Editing a minibinder against a Porphyromonas polyketide cyclase

The target is a polyketide cyclase from Porphyromonas, or possibly one domain of it.

Target sequence: MKTFSSPEFPIKLDIPAVHSFLTDLTKVEPLIAKFGGEKVQTLSASEGELKLKVKTLGEVGLKLIDVAPNCITYQGVSTPIPLRLRIELTEREGKNYGQLLVDADVPPFLVGMVRGRIEPNLTKLGEIFGNTDLSEYLK

Starting binder: SEREEIVRNLILGPRLYTALLRNDPDFSVSKEDFEKLKKMSEDFIKKYPGPKSEELRRLLEEFIEVWRARQ

Here is the predicted structure of the unmutated complex.
């Protein structure tokens, strides 16, 4: 199991609000649809599971498998390689931060290729979270 | 077992490459990486016949077909 991560990014909402957003995938889905554009099609969404068709990956999903106060974990579903997406939330000096992590079961000879595809996308997602008014997605 | 872990890792390679080659026109696999994975897989299948090696053979054949079509 190899871990890939985004840089830490600021979060404009308080931790309980971000936690509520991340633990209901029907609220997360509109954000993914907005920034995924033509590359992503939602196949289904429920509180605990999101199924997508992604142009470069085919049909994949995310299933909520663990909820802790400062870390939400999703299990990749139908992904080519077994993986988990984790969001770590941290408060420091009255400010809130997040970090995206992917734990993937990557064959050693493929780690460089997988990192090159995953880490840039994690960085971009972190920038989206840091620059987006997530309160618009809580309703 | 160690043998089962080895074949599982070999299966993941062709699966990932095939998915990426089919879905991402900008993704490619070098001839060196192709031949390395092919040889590792063929050597394992020859040494350890059984259900996991049959699965690996099927995935490898699919990967070879997809890779060659992209050349």
């Amino acid at each position: 199991m190899k871990t890939f991560s985004s840089p830490e990014f600021p979060i404009k909402l308080d931790i309980p609000a971000v936690h509520s957003f991340l633990t209901d995938l029907t609220k997360v889905e509109p954000l993914i649809a907005k920034f995924g554009g033509e590359k992503v099609q939602t196949l289904s969404a429920s509180e605990g599971e999101l199924k997508l068709k992604v142009k470069t990956l085919g049909e994949v999903g995310l299933k909520l498998i663990d909820v802790a106060p400062n870390c939400i974990t999703y299990q990749g579903v139908s992904t080519p390689i077994p993986l988990r997406l984790r969001i770590e939330l941290t408060e420091r000096e009255g400010k809130n931060y997040g970090q995206l992590l992917v734990d993937a079961d990557v064959p050693p000879f493929l780690v460089g290729m997988v990192r090159g595809r995953i880490e840039p996308n994690l960085t971009k997602l972190g920038e989206i979270f840091g620059n987006t008014d997530l309160s618009e997605y809580l309703k | 077992s160690e043998r089962e872990e080895i074949v599982r890792n070999l299966i993941l390679g062709p699966r990932l490459y095939t998915a990426l080659l089919r879905n991402d026109p900008d993704f490619s696999v070098s001839k060196e990486d192709f031949e390395k994975l092919k040889k590792m897989s063929e050597d394992f299948i020859k040494k350890y016949p059984g259900p996991k090696s049959e699965e690996l053979r099927r995935l490898l054949e699919e990967f070879i077909e997809v890779w060659r079509a992209r050349q």

Every structure and outcome here is a computational prediction, and none comes from an experiment.

Is L12N, in the binder's first helix, an upgrade? Yes, a large predicted upgrade. The starting binder has no convincing placement on the target, but the mutant settles into one. Its N12 rests against the target's I81 and P107 and hydrogen bonds to both the backbone and the side chain of the target's D105. Leucine's side chain cannot make such bonds, and because they demand a particular geometry, they plausibly help fix the binder in place. This mutant becomes the working design.

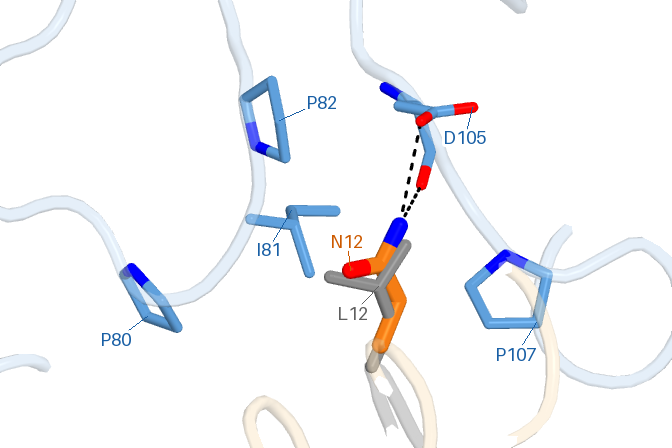
L12N near the target's I81, D105 and P107, with the old side chain in gray, the new one in orange and target residues in blue. Each close-up shows one of several predicted models, with close polar atoms joined by dashes; the text follows the consensus of the predictions, so the two can differ.

Which binds more strongly, the working design or a mutant with N12I, Y17V, N23V and D24E? The working design, by a wide predicted margin. The mutant has no reliable docked position. Isoleucine removes the hydrogen bonding at binder position 12, and valine shrinks Y17, which lay against the target's L110. At the end of that helix, N23 touched the target's T56 and L57 and hydrogen bonded to the L57 backbone, while D24 formed a salt bridge with the target's R117. With all of these changed together, no single edit can be blamed.

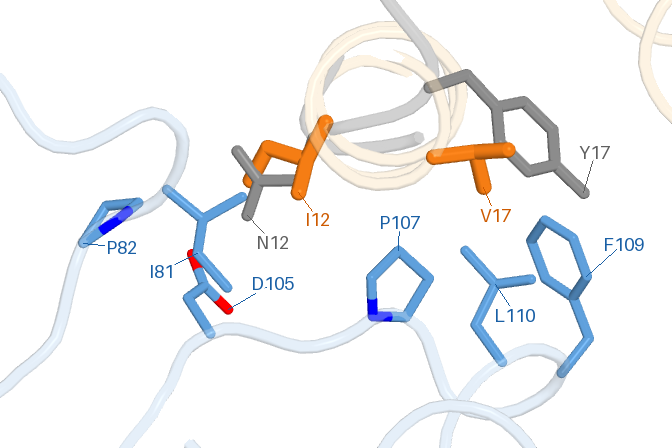
N12I and Y17V, with the target's I81, D105, P107, F109 and L110.

Is the combination of E2I, L37F, G50D and S53N a gain or a loss? A gain, in the prediction. In the binder's second helix, L37 only grazed the target's F109, whereas F37 sits against it, pairing two aromatic rings. The other edited positions make no lasting contact before or after, and the binder's R8 loses some packing against the target's D105. The ring is a tempting explanation, but this mutant does not isolate it. All four edits join the working design.

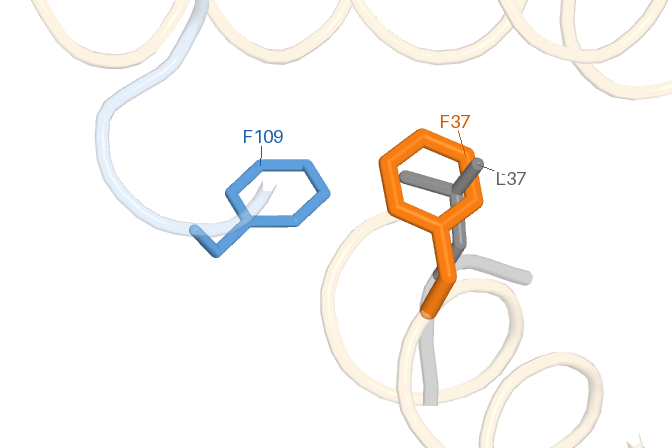
L37F beside the target's F109.

Is the binder worse after N9F and M40K? Yes, it is predicted to bind worse. In the first helix, N9 lay against the target's P107, and F9 reaches the target's F109 instead. In the second helix, M40 also touched F109, but K40 makes no consistent contact. Trading a greasy methionine for a charged lysine may leave that ring less well covered, though either edit could be responsible. Neither is kept.

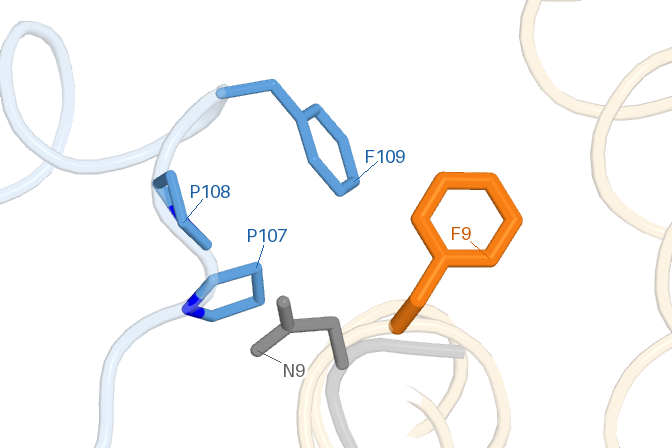
N9F, with the target's P107, P108 and F109.

Would R8E, R15Q, L20M and F37I disrupt binding? Yes, predicted binding is badly disrupted, and the mutant finds no dependable fit. The binder's R8 formed a salt bridge with the target's D105, so glutamate puts like charges where opposite ones were. The other edits alter R15, which brushed the target's P80, and the hydrophobic L20 and F37, which met the target's M113 and F109. Charge repulsion is a reasonable suspect, but only one of several. The working design stands.

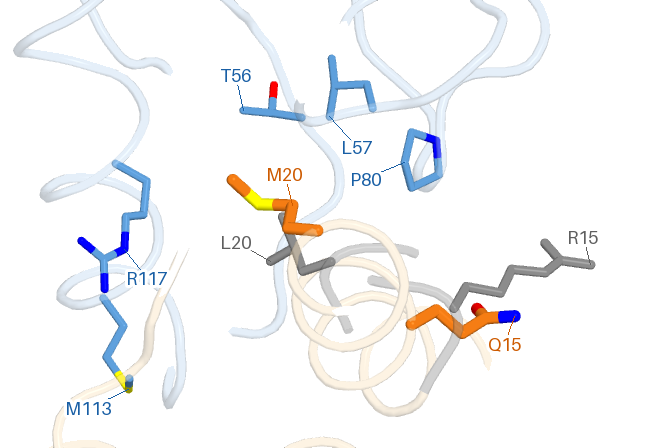
L20M and R15Q, with the target's T56, L57, P80, M113 and R117.

Is E54G an upgrade? No, the prediction makes it more of a sidegrade. This position in the binder's third helix stays clear of the target with either residue. Glycine tends to destabilize helices, but no cost to modelled binding shows here. The edit is not adopted.

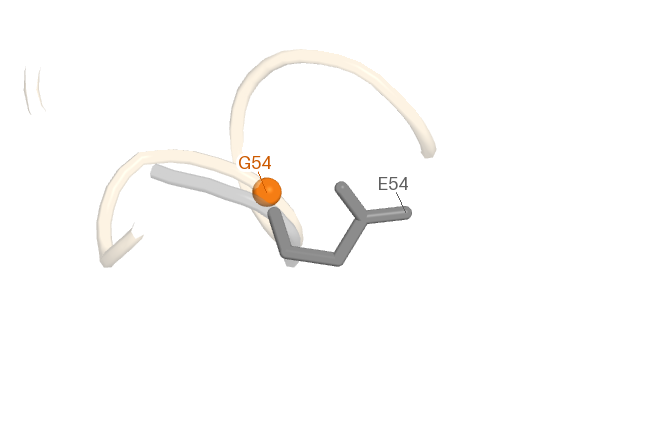
E54G, with no target residue near enough to draw.

How does a mutant with G13A, T18S, L20D and F37L rank against the working design? The working design is predicted to bind far more strongly, and the mutant has no clear binding position. L20D puts a charge where leucine met the target's hydrophobic M113, which is probably costly. G13A adds a methyl group where the binder passes close to the target's P107 and L110, and F37L removes the ring beside the target's F109. The binder's T18 had no regular contact. These effects cannot be separated, and all four edits are dropped.

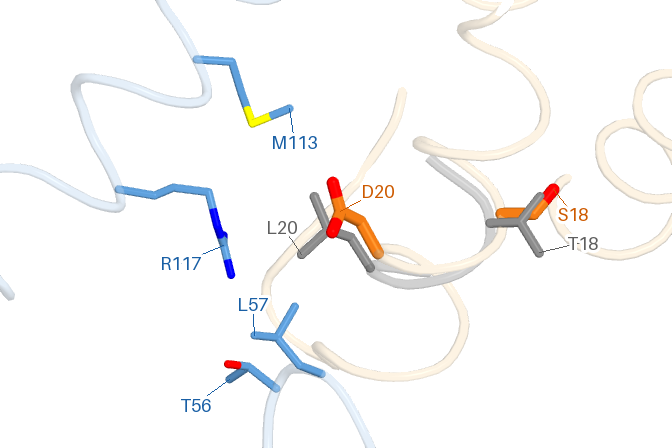
L20D and T18S, overlaid on the working design's pose, with the target's T56, L57, M113 and R117.

Is the pair I11K and P14A a gain or a loss? Seemingly a large gain in predicted binding. Neither position holds a contact with the target before or after, so contacts do not explain it. Both lie in the binder's first helix, which carries most of the interface. Proline interrupts a helix's backbone hydrogen bonds while alanine favors them, and lysine suits an exposed surface better than isoleucine does. The pair may therefore steady the helix, although their shares are unknown. Both enter the working design.

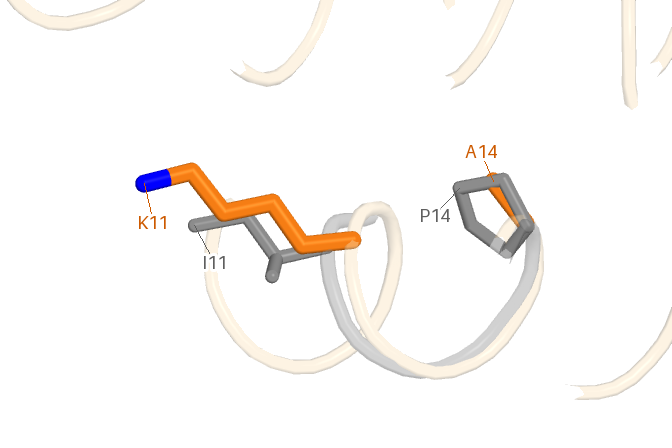
I11K and P14A, with no target residue in drawing range.

Is the binder worse after L16A, L20W, N23Q and D24E? Yes, far worse in the model, with no trustworthy placement. Alanine removes most of the side chain that L16 laid on the target's I81, and tryptophan adds considerable bulk where L20 met the target's M113. The other edits lengthen side chains that reached the target's T56, L57 and R117. D24E preserves the charge, but a salt bridge also depends on reach. Some mix of lost packing and crowding may be at work, and nothing is carried forward.

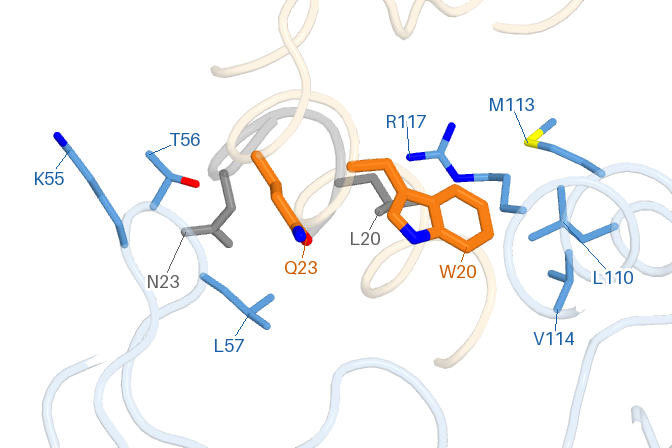
L20W and N23Q, with the target's T56, L57, M113 and R117.

Would F37M disrupt binding? No, predicted binding looks undisturbed. Methionine rests on the target's F109 as phenylalanine did, and elsewhere the binder's N23 regains a hydrogen bond to the target's L57 backbone. An aromatic ring thus seems unnecessary at position 37 in this design. With no clear gain, F37 stays.

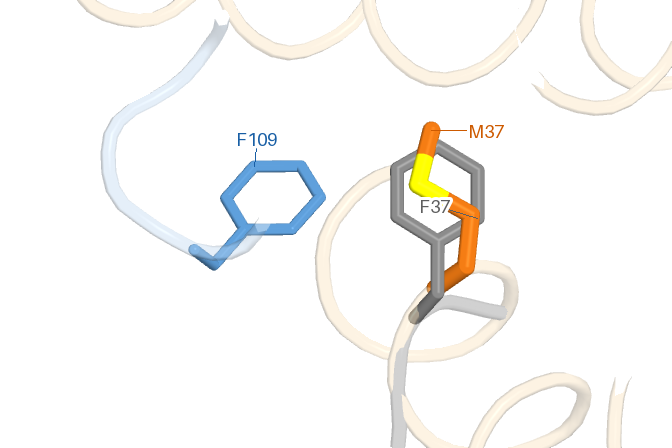
F37M next to the target's F109.

Is the set V7S, N12Y, F37L and W67Y an upgrade? No, a predicted downgrade. The binder's Y12 spreads across the target's I81, P82, D105 and P107, but the hydrogen bonds that N12 made to D105 are gone. The binder's L37 still meets the target's F109, and positions 7 and 67 remain out of contact. Even added contacts from the binder's R15 and L16 to the target's P80 do not rescue it. The lost bonds at position 12 are a likely cause, though not an isolated one. The working design is unchanged.

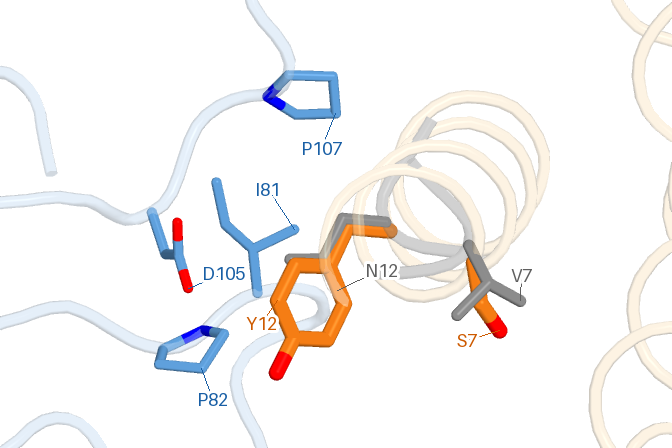
N12Y and V7S, with the target's I81, P82, D105 and P107.

Which binds more strongly, the working design or a mutant with R8S and R15D? The working design is predicted to be much stronger. The binder's R8 paired with the target's D105 and its R15 lay on the target's P80. Neither replacement keeps a stable contact, and the binder docks differently. Both edits shorten a long, positive side chain on the first helix, and both are discarded.

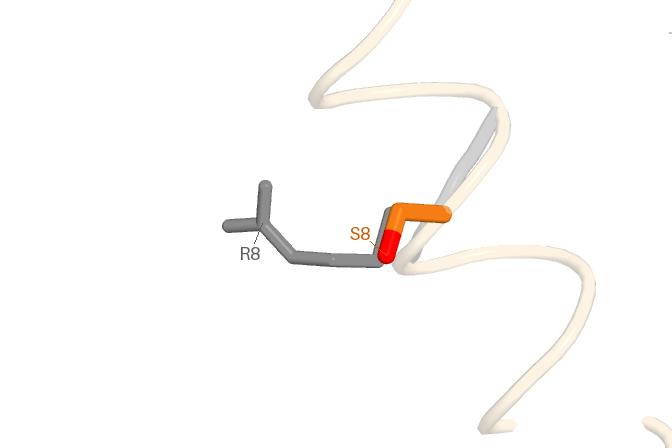
R8S, with the earlier binder overlaid on the mutant's pose and no target residue near enough to draw.

Is R15D on its own a gain or a loss? A heavy predicted loss. Even with R8 intact, the binder has no convincing placement, so this edit is enough to do serious damage. Arginine's long hydrocarbon stem can lie against the ring of the target's P80, whereas aspartate is short and brings a negative charge close to the backbone. Lost reach, reversed charge or both could explain it. R15 stays.

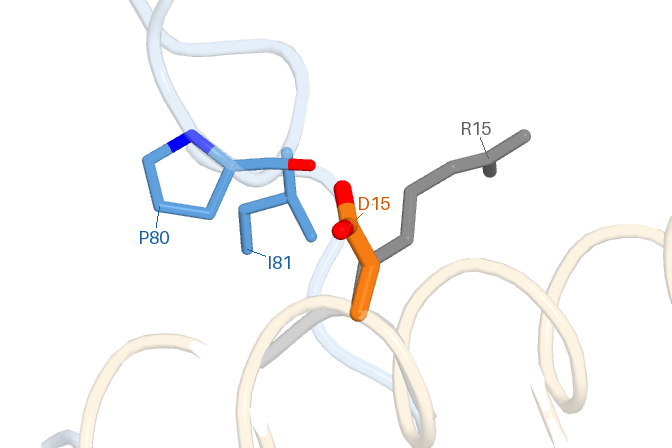
R15D, overlaid on the working design's pose, with the target's P80 and I81.

Is the binder worse after N23T? No, it is predicted to bind about the same. Threonine keeps the contact with the target's L57. The binder's positions 23 and 24 both stop packing against the target's T56, but the backbone of the binder's R22 picks up a hydrogen bond to it. This end of the helix seems able to trade one contact for another. The working design keeps N23.

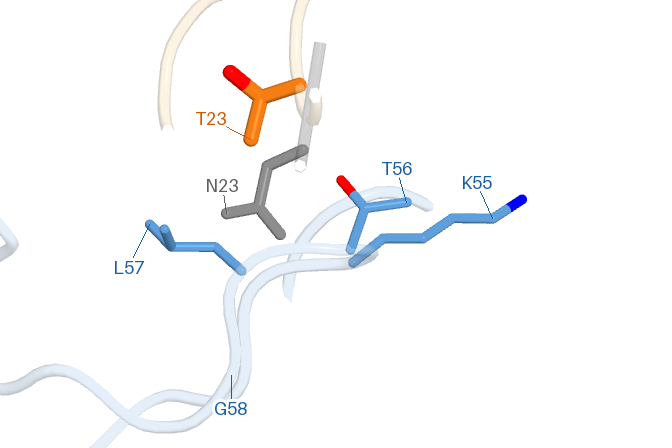
N23T, with the target's K55, T56, L57 and G58.

Would R8V, Y17D, L20F and D24N disrupt binding? Yes, severely in the prediction, leaving no reliable docked position. R8V and D24N remove the charges that paired with the target's D105 and R117. Y17D puts an acid beside the target's hydrophobic L110, and L20F enlarges the side chain facing the target's M113. Any of these could hurt, and none is kept.

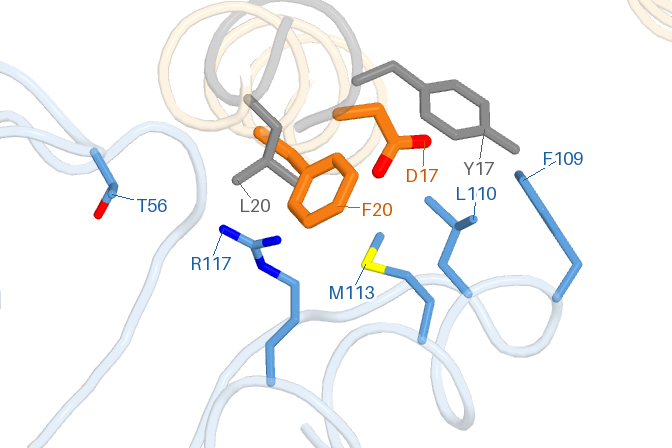
Y17D and L20F, overlaid on the working design's pose, with the target's F109, L110, M113 and R117.

Is F37V an upgrade? No, another predicted sidegrade. Even the smaller valine reaches the target's F109. Together with F37M, this suggests that the position accepts hydrophobic side chains of quite different shapes, and it cautions against crediting the earlier gain to the phenylalanine ring. The edit is not adopted.

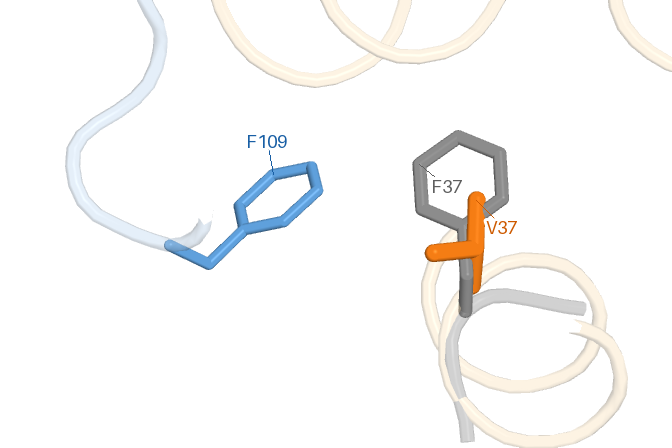
F37V against the target's F109.

The best design overall is the one reached with I11K and P14A, which also carries L12N, E2I, L37F, G50D and S53N. It has a confidently modelled interface and is predicted to bind far better than the start.

Final binder: SIREEIVRNLKNGARLYTALLRNDPDFSVSKEDFEKFKKMSEDFIKKYPDPKNEELRRLLEEFIEVWRARQ

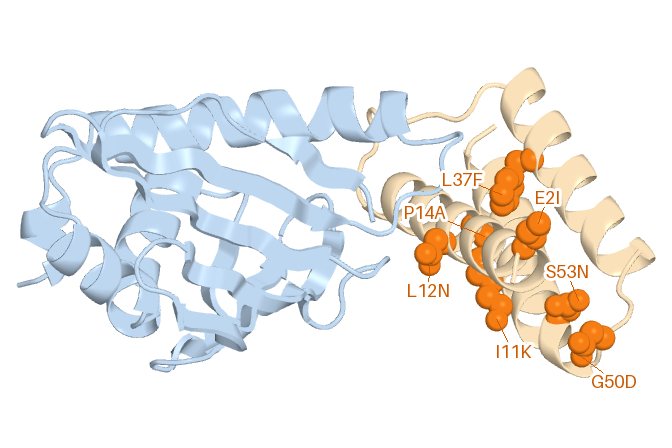
The final complex, with the target in pale blue, the binder in pale orange and side chains that differ from the start as orange spheres.

For this target, the predictions favor a binder whose first helix is free of the proline at 14 and carries lysine at 11, edits tested only as a pair. The clearest individual preferences are asparagine at binder position 12, hydrogen bonding to the target's D105, and arginine over aspartate at 15, against the target's P80. The favored design also has a positive R8 for the target's D105 and a negative D24 for the target's R117, although neither was changed alone.

The remaining contacts are largely hydrophobic. The binder's N9 meets the target's P107, L16 meets I81, Y17 meets L110, A19 meets P80, L20 and F27 meet M113, and F37 and M40 meet F109. Binder position 37 takes phenylalanine, methionine or valine about equally, and position 23 takes asparagine or threonine beside the target's L57. The predictions disfavor mutants that lose the hydrogen bonds at 12, put an acid at 15, remove the salt bridges, or bring charge or a very different size to the contacts at 16, 17, 20 and 40, with the caution that most of these changes were seen only in combination.